User: The target is the SCP2 domain-containing protein from Thermoanaerobaculum, possibly one domain of it, and the binder is a nanobody.
Target sequence: MELAKLFSQEGGEALRAAINAQERWQKEAAGWTAALGLVVEQSAGSQALLVKLENGTCQEVRPVAEAELEHADFVLRGSESLWRGILSGQVDPVGAVFMGKLKVARGNVMALSARTGAARLLLETAKGVLEGLA
Starting nanobody, the first parent sequence: QVQLQESGGGLVQPGGSLRLSCAASGSISSSNDTGWYRQDPGKGRELVALIDKDGETAYAGSVKGRFTISRDNAKNTVYLEMSSLKPEDTAVYYCNAFEYSRSTPFGDFWGQGTQVTVSS

Co-folded model of the target and the binder:
Amino acid sequence: MELAKLFSQEGGEALRAAINAQERWQKEAAGWTAALGLVVEQSAGSQALLVKLENGTCQEVRPVAEAELEHADFVLRGSESLWRGILSGQVDPVGAVFMGKLKVARGNVMALSARTGAARLLLETAKGVLEGLA
Amino acid sequence: QVQLQESGGGLVQPGGSLRLSCAASGSISSSNDTGWYRQDPGKGRELVALIDKDGETAYAGSVKGRFTISRDNAKNTVYLEMSSLKPEDTAVYYCNAFEYSRSTPFGDFWGQGTQVTVSS
Repeated sequence: MELAKLFSQEGGEALRAAINAQERWQKEAAGWTAALGLVVEQSAGSQALLVKLENGTCQEVRPVAEAELEHADFVLRGSESLWRGILSGQVDPVGAVFMGKLKVARGNVMALSARTGAARLLLETAKGVLEGLA
Repeated sequence: QVQLQESGGGLVQPGGSLRLSCAASGSISSSNDTGWYRQDPGKGRELVALIDKDGETAYAGSVKGRFTISRDNAKNTVYLEMSSLKPEDTAVYYCNAFEYSRSTPFGDFWGQGTQVTVSS
């Protein structure tokens, strides 16, 4: 699994399109407006993905420098191995946050917990996108 | 596919104990995580306890040391043992299972909820 494929312009656009096509997304993300950052810690820095939601629609997904997440509503940060577990379907992202393995580096954990269905679906969709980018 | 049924709620005095059960129609041992949420009227659900597929557990700070989550794979049942109950624990408690199986779509399953009321 190469996370760099998802954390790319091509991977971001694929995720944006795929999540908006999910029937469940309209229910799970209804009314949700937020900017989310996904940050993978690496030995030589980090990789980051910005996800912009507006009223339940995913407007933009693109790779960013971590500094560009300064104004994000939520930032989820974890090790590369943790993200590989999440994006392979072996680790529940909600469980990872709750157990302290995936850090909510920015944002309120309780506010994010109100959107667990959307968060799971987003990362499940990202798994499918990553598998398709091979 | 997993169907979840909660039981064990009720009225209890402060300091009392309750045991909630969540019976599953499918094998929960193959699920990724199972957890208990609670919800006050008009508010979002709060995750209070989680047990993952490997049996590791975690708790919200407000219930740590008072609540215990456990799983009985032979009975396909997850339990929430609640002790030293406080009025602020009053809520509808929901069981949730995240099932990473052959099901399509991925399973994010919820029970119907069971009321817990802590009052004198």
The structures and the binding outcomes discussed here are all computed, not measured. With residues numbered sequentially along each chain, take a double mutant in CDR3: leucine in place of Phe98 and methionine in place of Phe106. Does it improve complementarity at the interface with the target?

Reply: No, predicted binding worsens. Both mutations swap an aromatic ring for a flexible, greasy side chain. Neither the parent sequence nor the mutant is placed reliably on the target, so the contacts can't explain the drop or divide it between the two positions. The parent sequence stays as it was.

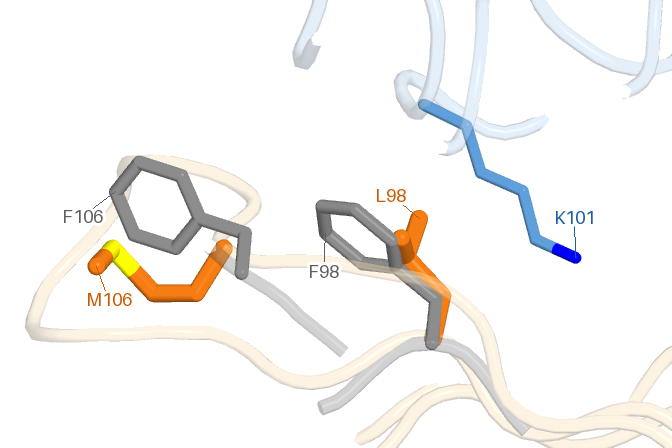
Close-up of leucine in place of Phe98 and methionine in place of Phe106, with the old side chains in gray, the new ones in orange and the target's Lys101 in blue. Here and below, any dashes link polar atoms that lie close in one sampled model; the discussion ignores those that don't recur across predictions.

User: Asp33 sits in CDR1. Does lysine in place of Asp33 weaken binding?

Reply: Yes, it is predicted to. The mutation turns a negative side chain into a longer, positive one. With no trustworthy placement before or after, there is no contact to hold responsible. Asp33 is kept.

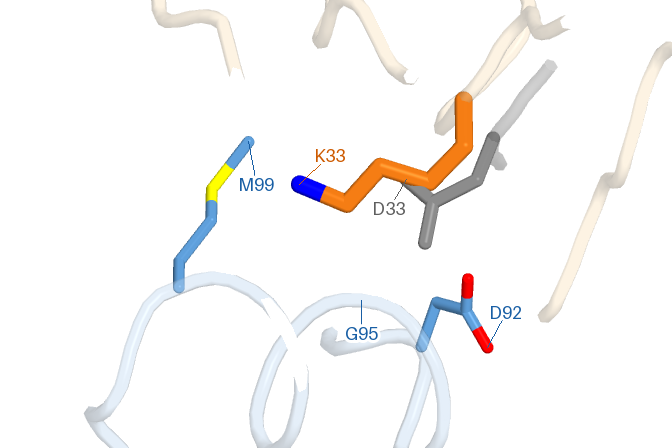
Close-up of lysine in place of Asp33, with the target's Asp92, Gly95 and Met99.

User: Would the mutant with arginine in place of Asp33 be preferred over the parent sequence for engaging the target?

Reply: No, the parent sequence is predicted to bind better. Arginine, like lysine, brings a long positive side chain to this position, and again the modelled complexes are too uncertain to say why it falls short. Asp33 remains.

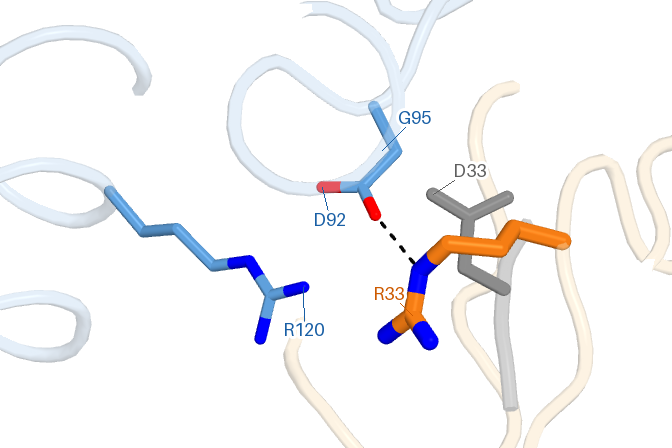
Close-up of arginine in place of Asp33, with the target's Asp92, Gly95 and Arg120.

User: Turning to Tyr100 in CDR3, does aspartate in its place improve complementarity with the target?

Reply: No, binding is expected to worsen. The mutation removes a large aromatic ring and adds a negative charge. Neither complex is modelled with confidence, so which of those changes matters is open. Tyr100 stays.

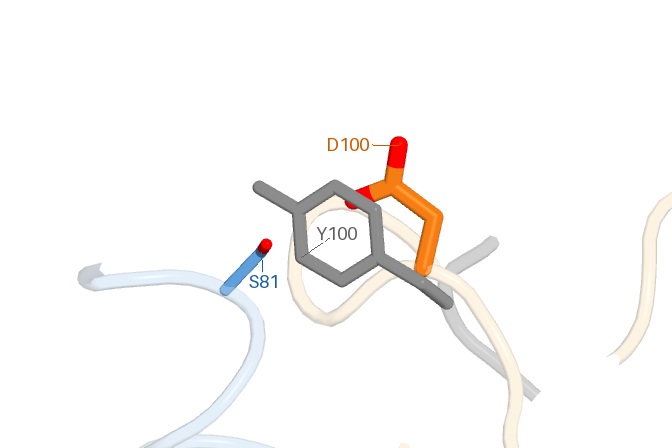
Close-up of aspartate in place of Tyr100, with the target's Ser81.

User: Ala58 is a small residue in CDR2. Does phenylalanine in place of Ala58 weaken binding?

Reply: Yes, by prediction it does. Phenylalanine adds a bulky ring where there was only a methyl group. Whether that bulk is the problem can't be read from the models, which settle on no dependable arrangement for either version. Ala58 is retained.

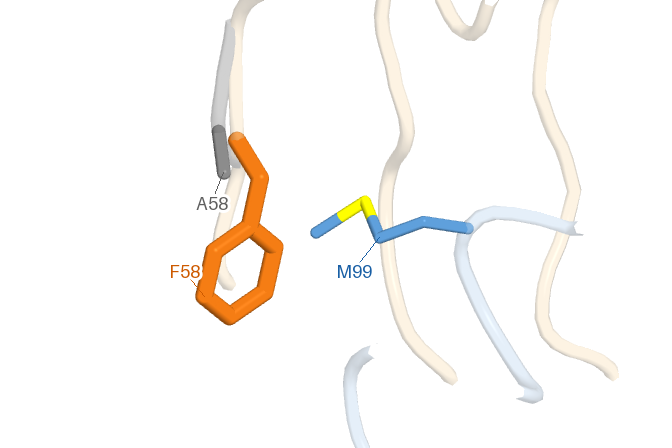
Close-up of phenylalanine in place of Ala58, with the target's Met99.

User: Would the mutant with glycine in place of Ser101, in CDR3, be preferred over the parent sequence?

Reply: Yes, it is predicted to bind better. The parent sequence has no reliable placement, whereas in the mutant Gly101 forms a backbone-to-backbone hydrogen bond with the target's Gly89. Losing the serine side chain may let the two backbones come close. Glycine at 101 is carried forward into a new parent sequence.

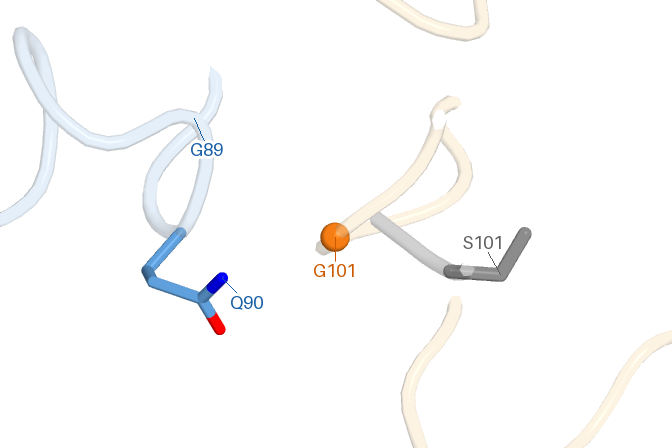
Close-up of glycine in place of Ser101, with the target's Gly89 and Gln90.

User: Asn96 is also in CDR3. On the new parent sequence, does glutamate in place of Asn96 improve complementarity?

Reply: No, predicted binding is about unchanged. Asn96 only grazes the target's Arg120, and Glu96 forms a salt bridge with it. But the nanobody's Asp108 loses its own salt bridge to that same arginine, and its Asp52 loses one to the target's Lys101. New packing by the nanobody's Glu46 on Met110 and Glu56 on Met99 of the target doesn't tip the balance. The likely reading is that one acid has replaced another as Arg120's partner. Asn96 stays.

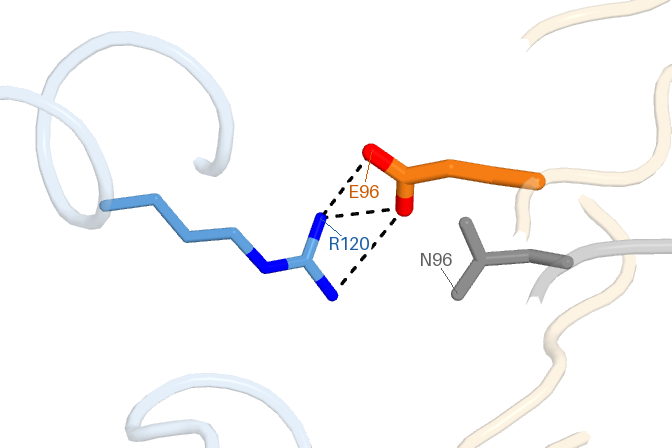
Close-up of glutamate in place of Asn96, with the target's Arg120.

User: Does leucine in place of Tyr100 weaken binding?

Reply: Yes, the prediction is that it does. In the parent sequence, Tyr100 lies against the target's Gln90 and Val91. The leucine mutant has no dependable placement, so its contacts can't be compared. Leucine is greasy but lacks the ring, which suggests that oiliness alone is not enough here. Tyr100 is kept.

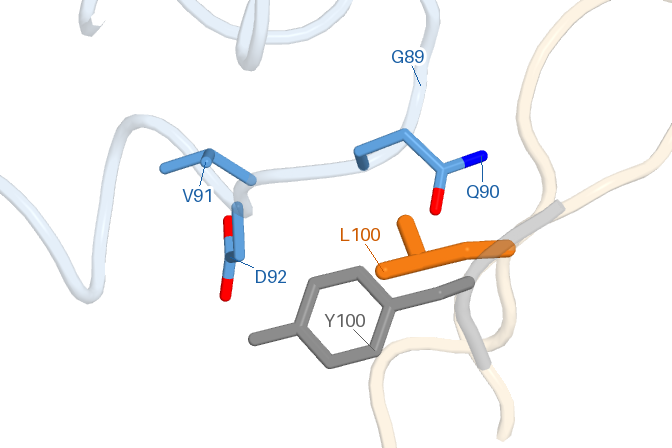
Close-up of leucine in place of Tyr100, with the target's Gly89, Gln90, Val91 and Asp92.

User: Consider a double mutant: serine in place of Asp52, in CDR2, and asparagine in place of Tyr100. Would it be preferred over the parent sequence?

Reply: No, the parent sequence is predicted to bind far better. There, Asp52 packs against the target's Met99 and forms a salt bridge with its Lys101, while Tyr100 covers Gln90 and Val91. Serine has no charge for a salt bridge and asparagine has no ring, so both sets of contacts are probably compromised, though the mutant's own placement is unreliable. The pair doesn't show how much each mutation costs. Neither is carried forward.

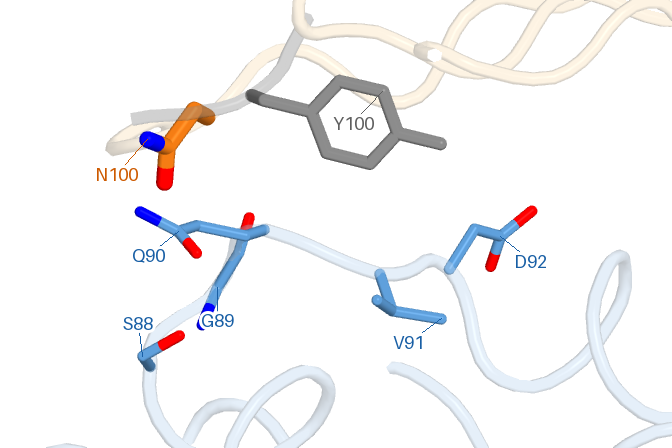
Close-up of asparagine in place of Tyr100, from the double mutant, with the target's Ser88, Gly89, Gln90, Val91 and Asp92.

User: Back in CDR1, does threonine in place of Asp33 improve complementarity?

Reply: Yes, and by a large margin in the predictions. Asp33 sits close to the target's Asp92, two negative charges side by side. Thr33 instead hydrogen-bonds to Asp92 and Arg120 and packs on Asp92. The whole pose shifts too: the nanobody's Tyr37 now packs on Thr116, Glu46 on Met110 and Leu50 on Val94, while Leu50 leaves Gly95 and Met99 and Asp52 loses its salt bridge to Lys101. Relief of the charge clash is a plausible cause, but not a full account, since lysine and arginine would also remove it and fared worse in the starting sequence. Threonine at 33 joins glycine at 101 in the parent sequence.

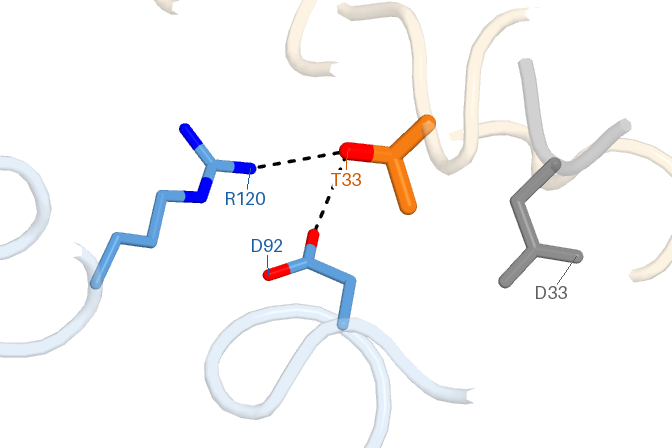
Close-up of threonine in place of Asp33, with the target's Asp92 and Arg120.

User: Gly107 is near the end of CDR3. Does aspartate in place of Gly107 weaken binding?

Reply: Yes, it is predicted to. Gly107 has only slight contact with the target's Glu124, while Asp107 gains a salt bridge with its Arg24. The nanobody's Tyr100 also picks up packing on Asp92. Against that, its Asp108 loses the salt bridge to Arg120 and its Glu46 loses Met110. The new charge pairing seems not to repay what is disturbed around it. Gly107 stays.

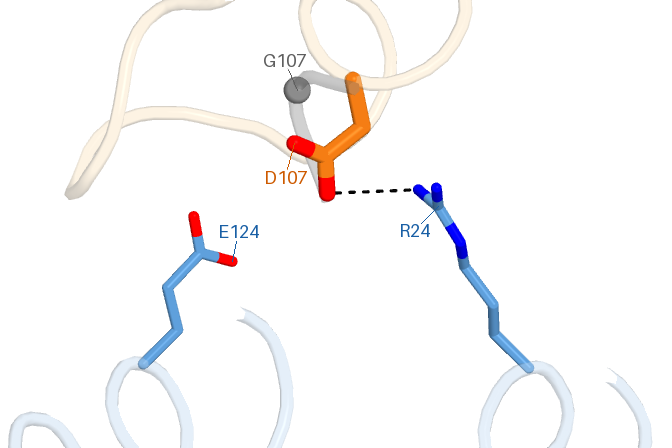
Close-up of aspartate in place of Gly107, with the target's Arg24 and Glu124.

User: Would the mutant with aspartate in place of Leu50, in CDR2, be preferred over the parent sequence?

Reply: No, the parent sequence is predicted to bind far better. Leu50 packs on the target's Val94 and Phe98, a greasy surface. A charged aspartate is a poor match for it, which probably explains why the mutant finds no convincing placement. Leu50 is kept.

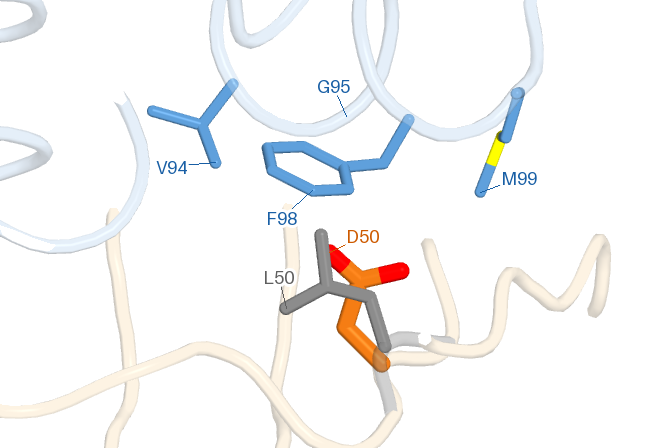
Close-up of aspartate in place of Leu50, with the target's Val94, Gly95, Phe98 and Met99.

User: Next, a double mutant: leucine in place of Asn32, in CDR1, and leucine in place of Phe106, in CDR3. Does it improve complementarity?

Reply: No, predicted binding is roughly unchanged. Asn32 had only a light touch on the target's Gly89 and Asp92, and Leu32 has no steady contact. Phe106 packs on Arg24, Gly117, Arg120 and Leu121, of which Leu106 keeps only Arg24, as expected of a smaller side chain. Elsewhere in the nanobody, Leu50 gains Gly95 and Tyr100 gains Ile86 and Asp92, but Thr33 loses its hydrogen bond to Arg120, Tyr37 its packing on Thr116 and Phe98 its packing on Asp92. These shifts may offset one another. Neither mutation is adopted.

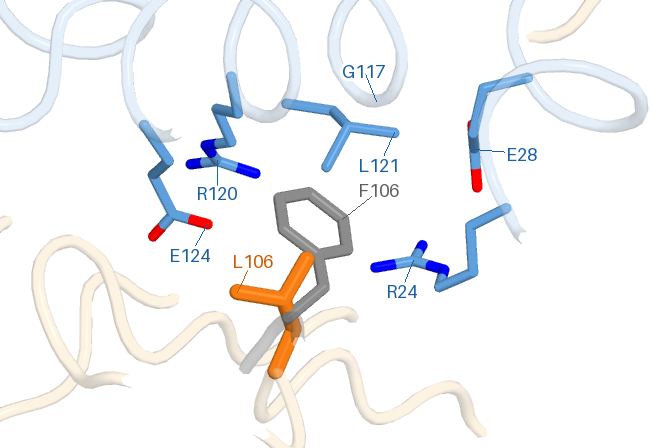
Close-up of leucine in place of Phe106, from the double mutant, with the target's Arg24, Glu28, Gly117, Arg120, Leu121 and Glu124.

User: Does tryptophan in place of Phe106 weaken binding?

Reply: No, it is predicted to strengthen it greatly. Trp106 leaves Phe106's neighbors and packs on the target's Leu123, Glu124 and Lys127, with its backbone hydrogen-bonded to Glu124. The nanobody's Arg102 gains a backbone hydrogen bond to Lys127, its Thr104 packs on Glu124, and its Tyr100 trades contacts with Ile86 and Glu124 for packing on Asp92. Thr33 gives up its hydrogen bond to Arg120. Tryptophan's larger aromatic surface likely helps it cover this stretch of helix. It is carried forward with Thr33 and Gly101.

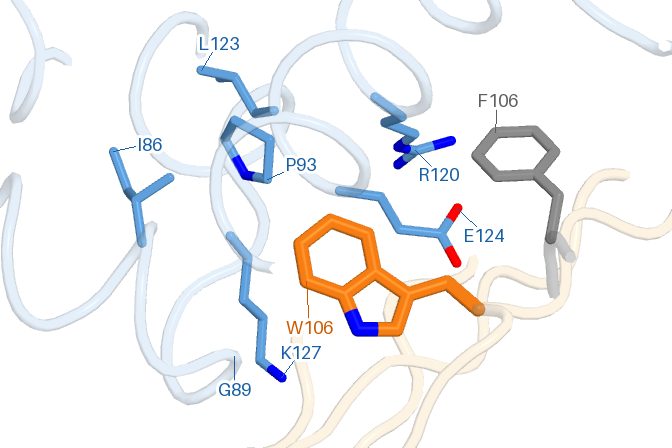
Close-up of tryptophan in place of Phe106, with the target's Ile86, Gly89, Pro93, Arg120, Leu123, Glu124 and Lys127.

User: Would the mutant with tyrosine in place of Asp52 be preferred over the parent sequence?

Reply: No, the parent sequence is predicted to bind far better. Both Asp52 and Tyr52 pack on the target's Met99, so the damage appears elsewhere: the nanobody's Tyr37 loses its hydrogen bond to and packing on Thr116, and Leu50 moves from Val94 to Phe98. Arg45 gains a backbone hydrogen bond to Ser113 and Ala60 packs on Phe98, without making up for it. Tyrosine's bulk may push the neighboring contacts out of place. Asp52 stays.

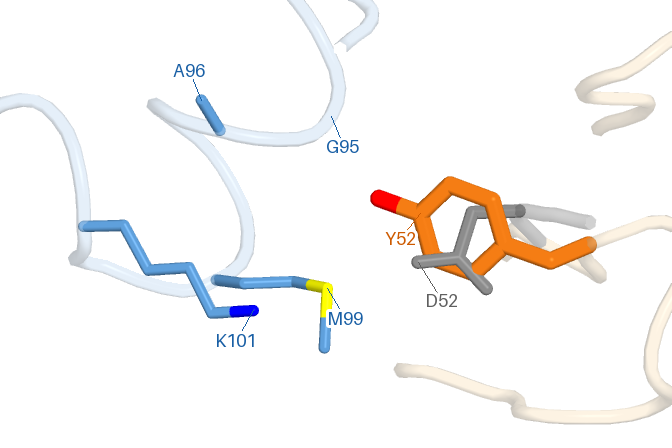
Close-up of tyrosine in place of Asp52, with the target's Gly95, Ala96, Met99 and Lys101.

User: Does valine in place of Gly101 improve complementarity?

Reply: No, binding is predicted to worsen. Gly101 lies lightly against the target's Ser88, Gly89 and Lys127; Val101 makes similarly faint contact with Gly89 and Gln90. The added side chain earns no solid contact, and its bulk may be unwelcome so close to the target. Gly101 is kept.

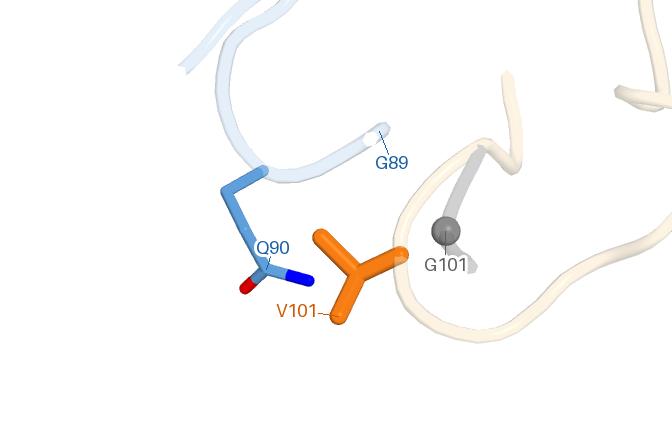
Close-up of valine in place of Gly101, with the target's Gly89 and Gln90.

User: Take another CDR3 double mutant: alanine in place of Arg102 and leucine in place of Thr104. Does it weaken binding?

Reply: No, it is predicted to strengthen it. Ala102 keeps the hydrogen bond to the target's Lys127, understandably, since the backbone makes it rather than the side chain. At 104, packing moves from Glu124 with threonine to Lys127 with leucine. The two mutations were not separated, so the gain belongs to the pair. Both enter the parent sequence.

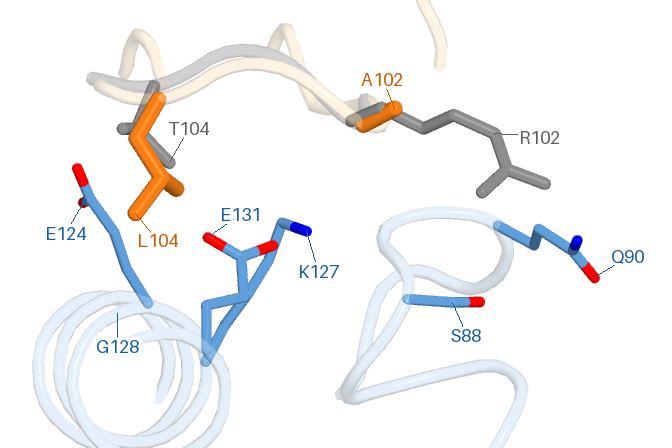
Close-up of alanine in place of Arg102 and leucine in place of Thr104, with the target's Ser88, Gln90, Glu124, Lys127, Gly128 and Glu131.

User: Which sequence is the overall best?

Reply: It is the last parent sequence, with Thr33, Gly101, Ala102, Leu104 and Trp106, predicted to bind far better than the starting nanobody.
Final nanobody: QVQLQESGGGLVQPGGSLRLSCAASGSISSSNTTGWYRQDPGKGRELVALIDKDGETAYAGSVKGRFTISRDNAKNTVYLEMSSLKPEDTAVYYCNAFEYGASLPWGDFWGQGTQVTVSS

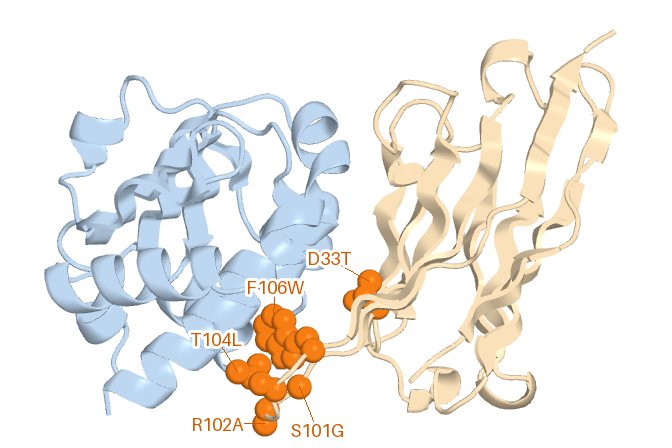
The whole final complex, with the target in pale blue, the nanobody in pale orange and the side chains that differ from the start as orange spheres.

User: What, then, does this target want from a binder?

Reply: The predictions favor a greasy CDR2 face, an aromatic CDR3 and few added charges. Leu50 suits the target's Val94, and Ala58 sits against Phe98 and Met99; aspartate at 50 and phenylalanine at 58 both rank lower. Asp52 is best left alone, as tyrosine there is costly, while serine was tried only alongside another mutation.

At 33, facing the target's Asp92, a small polar threonine is favored over aspartate. Lysine and arginine also fell short, though only in the starting sequence.

In CDR3, Tyr100 covers the target's loop from Gly89 to Asp92. Aspartate and leucine rank lower, and so does asparagine in a pair. Position 101 favors glycine over serine or valine. Position 106 favors tryptophan, which reaches Leu123, Glu124 and Lys127; phenylalanine ranks lower, and leucine and methionine, each tested in a pair, brought no gain. Alanine at 102 with leucine at 104 helps as a pair.

Finally, the target's Arg120 is already served by Asn96 and Asp108. New acids at 96 or 107 each formed a salt bridge but cost Asp108 its own, with no net benefit. A new charge is worth adding only if the existing contacts survive it.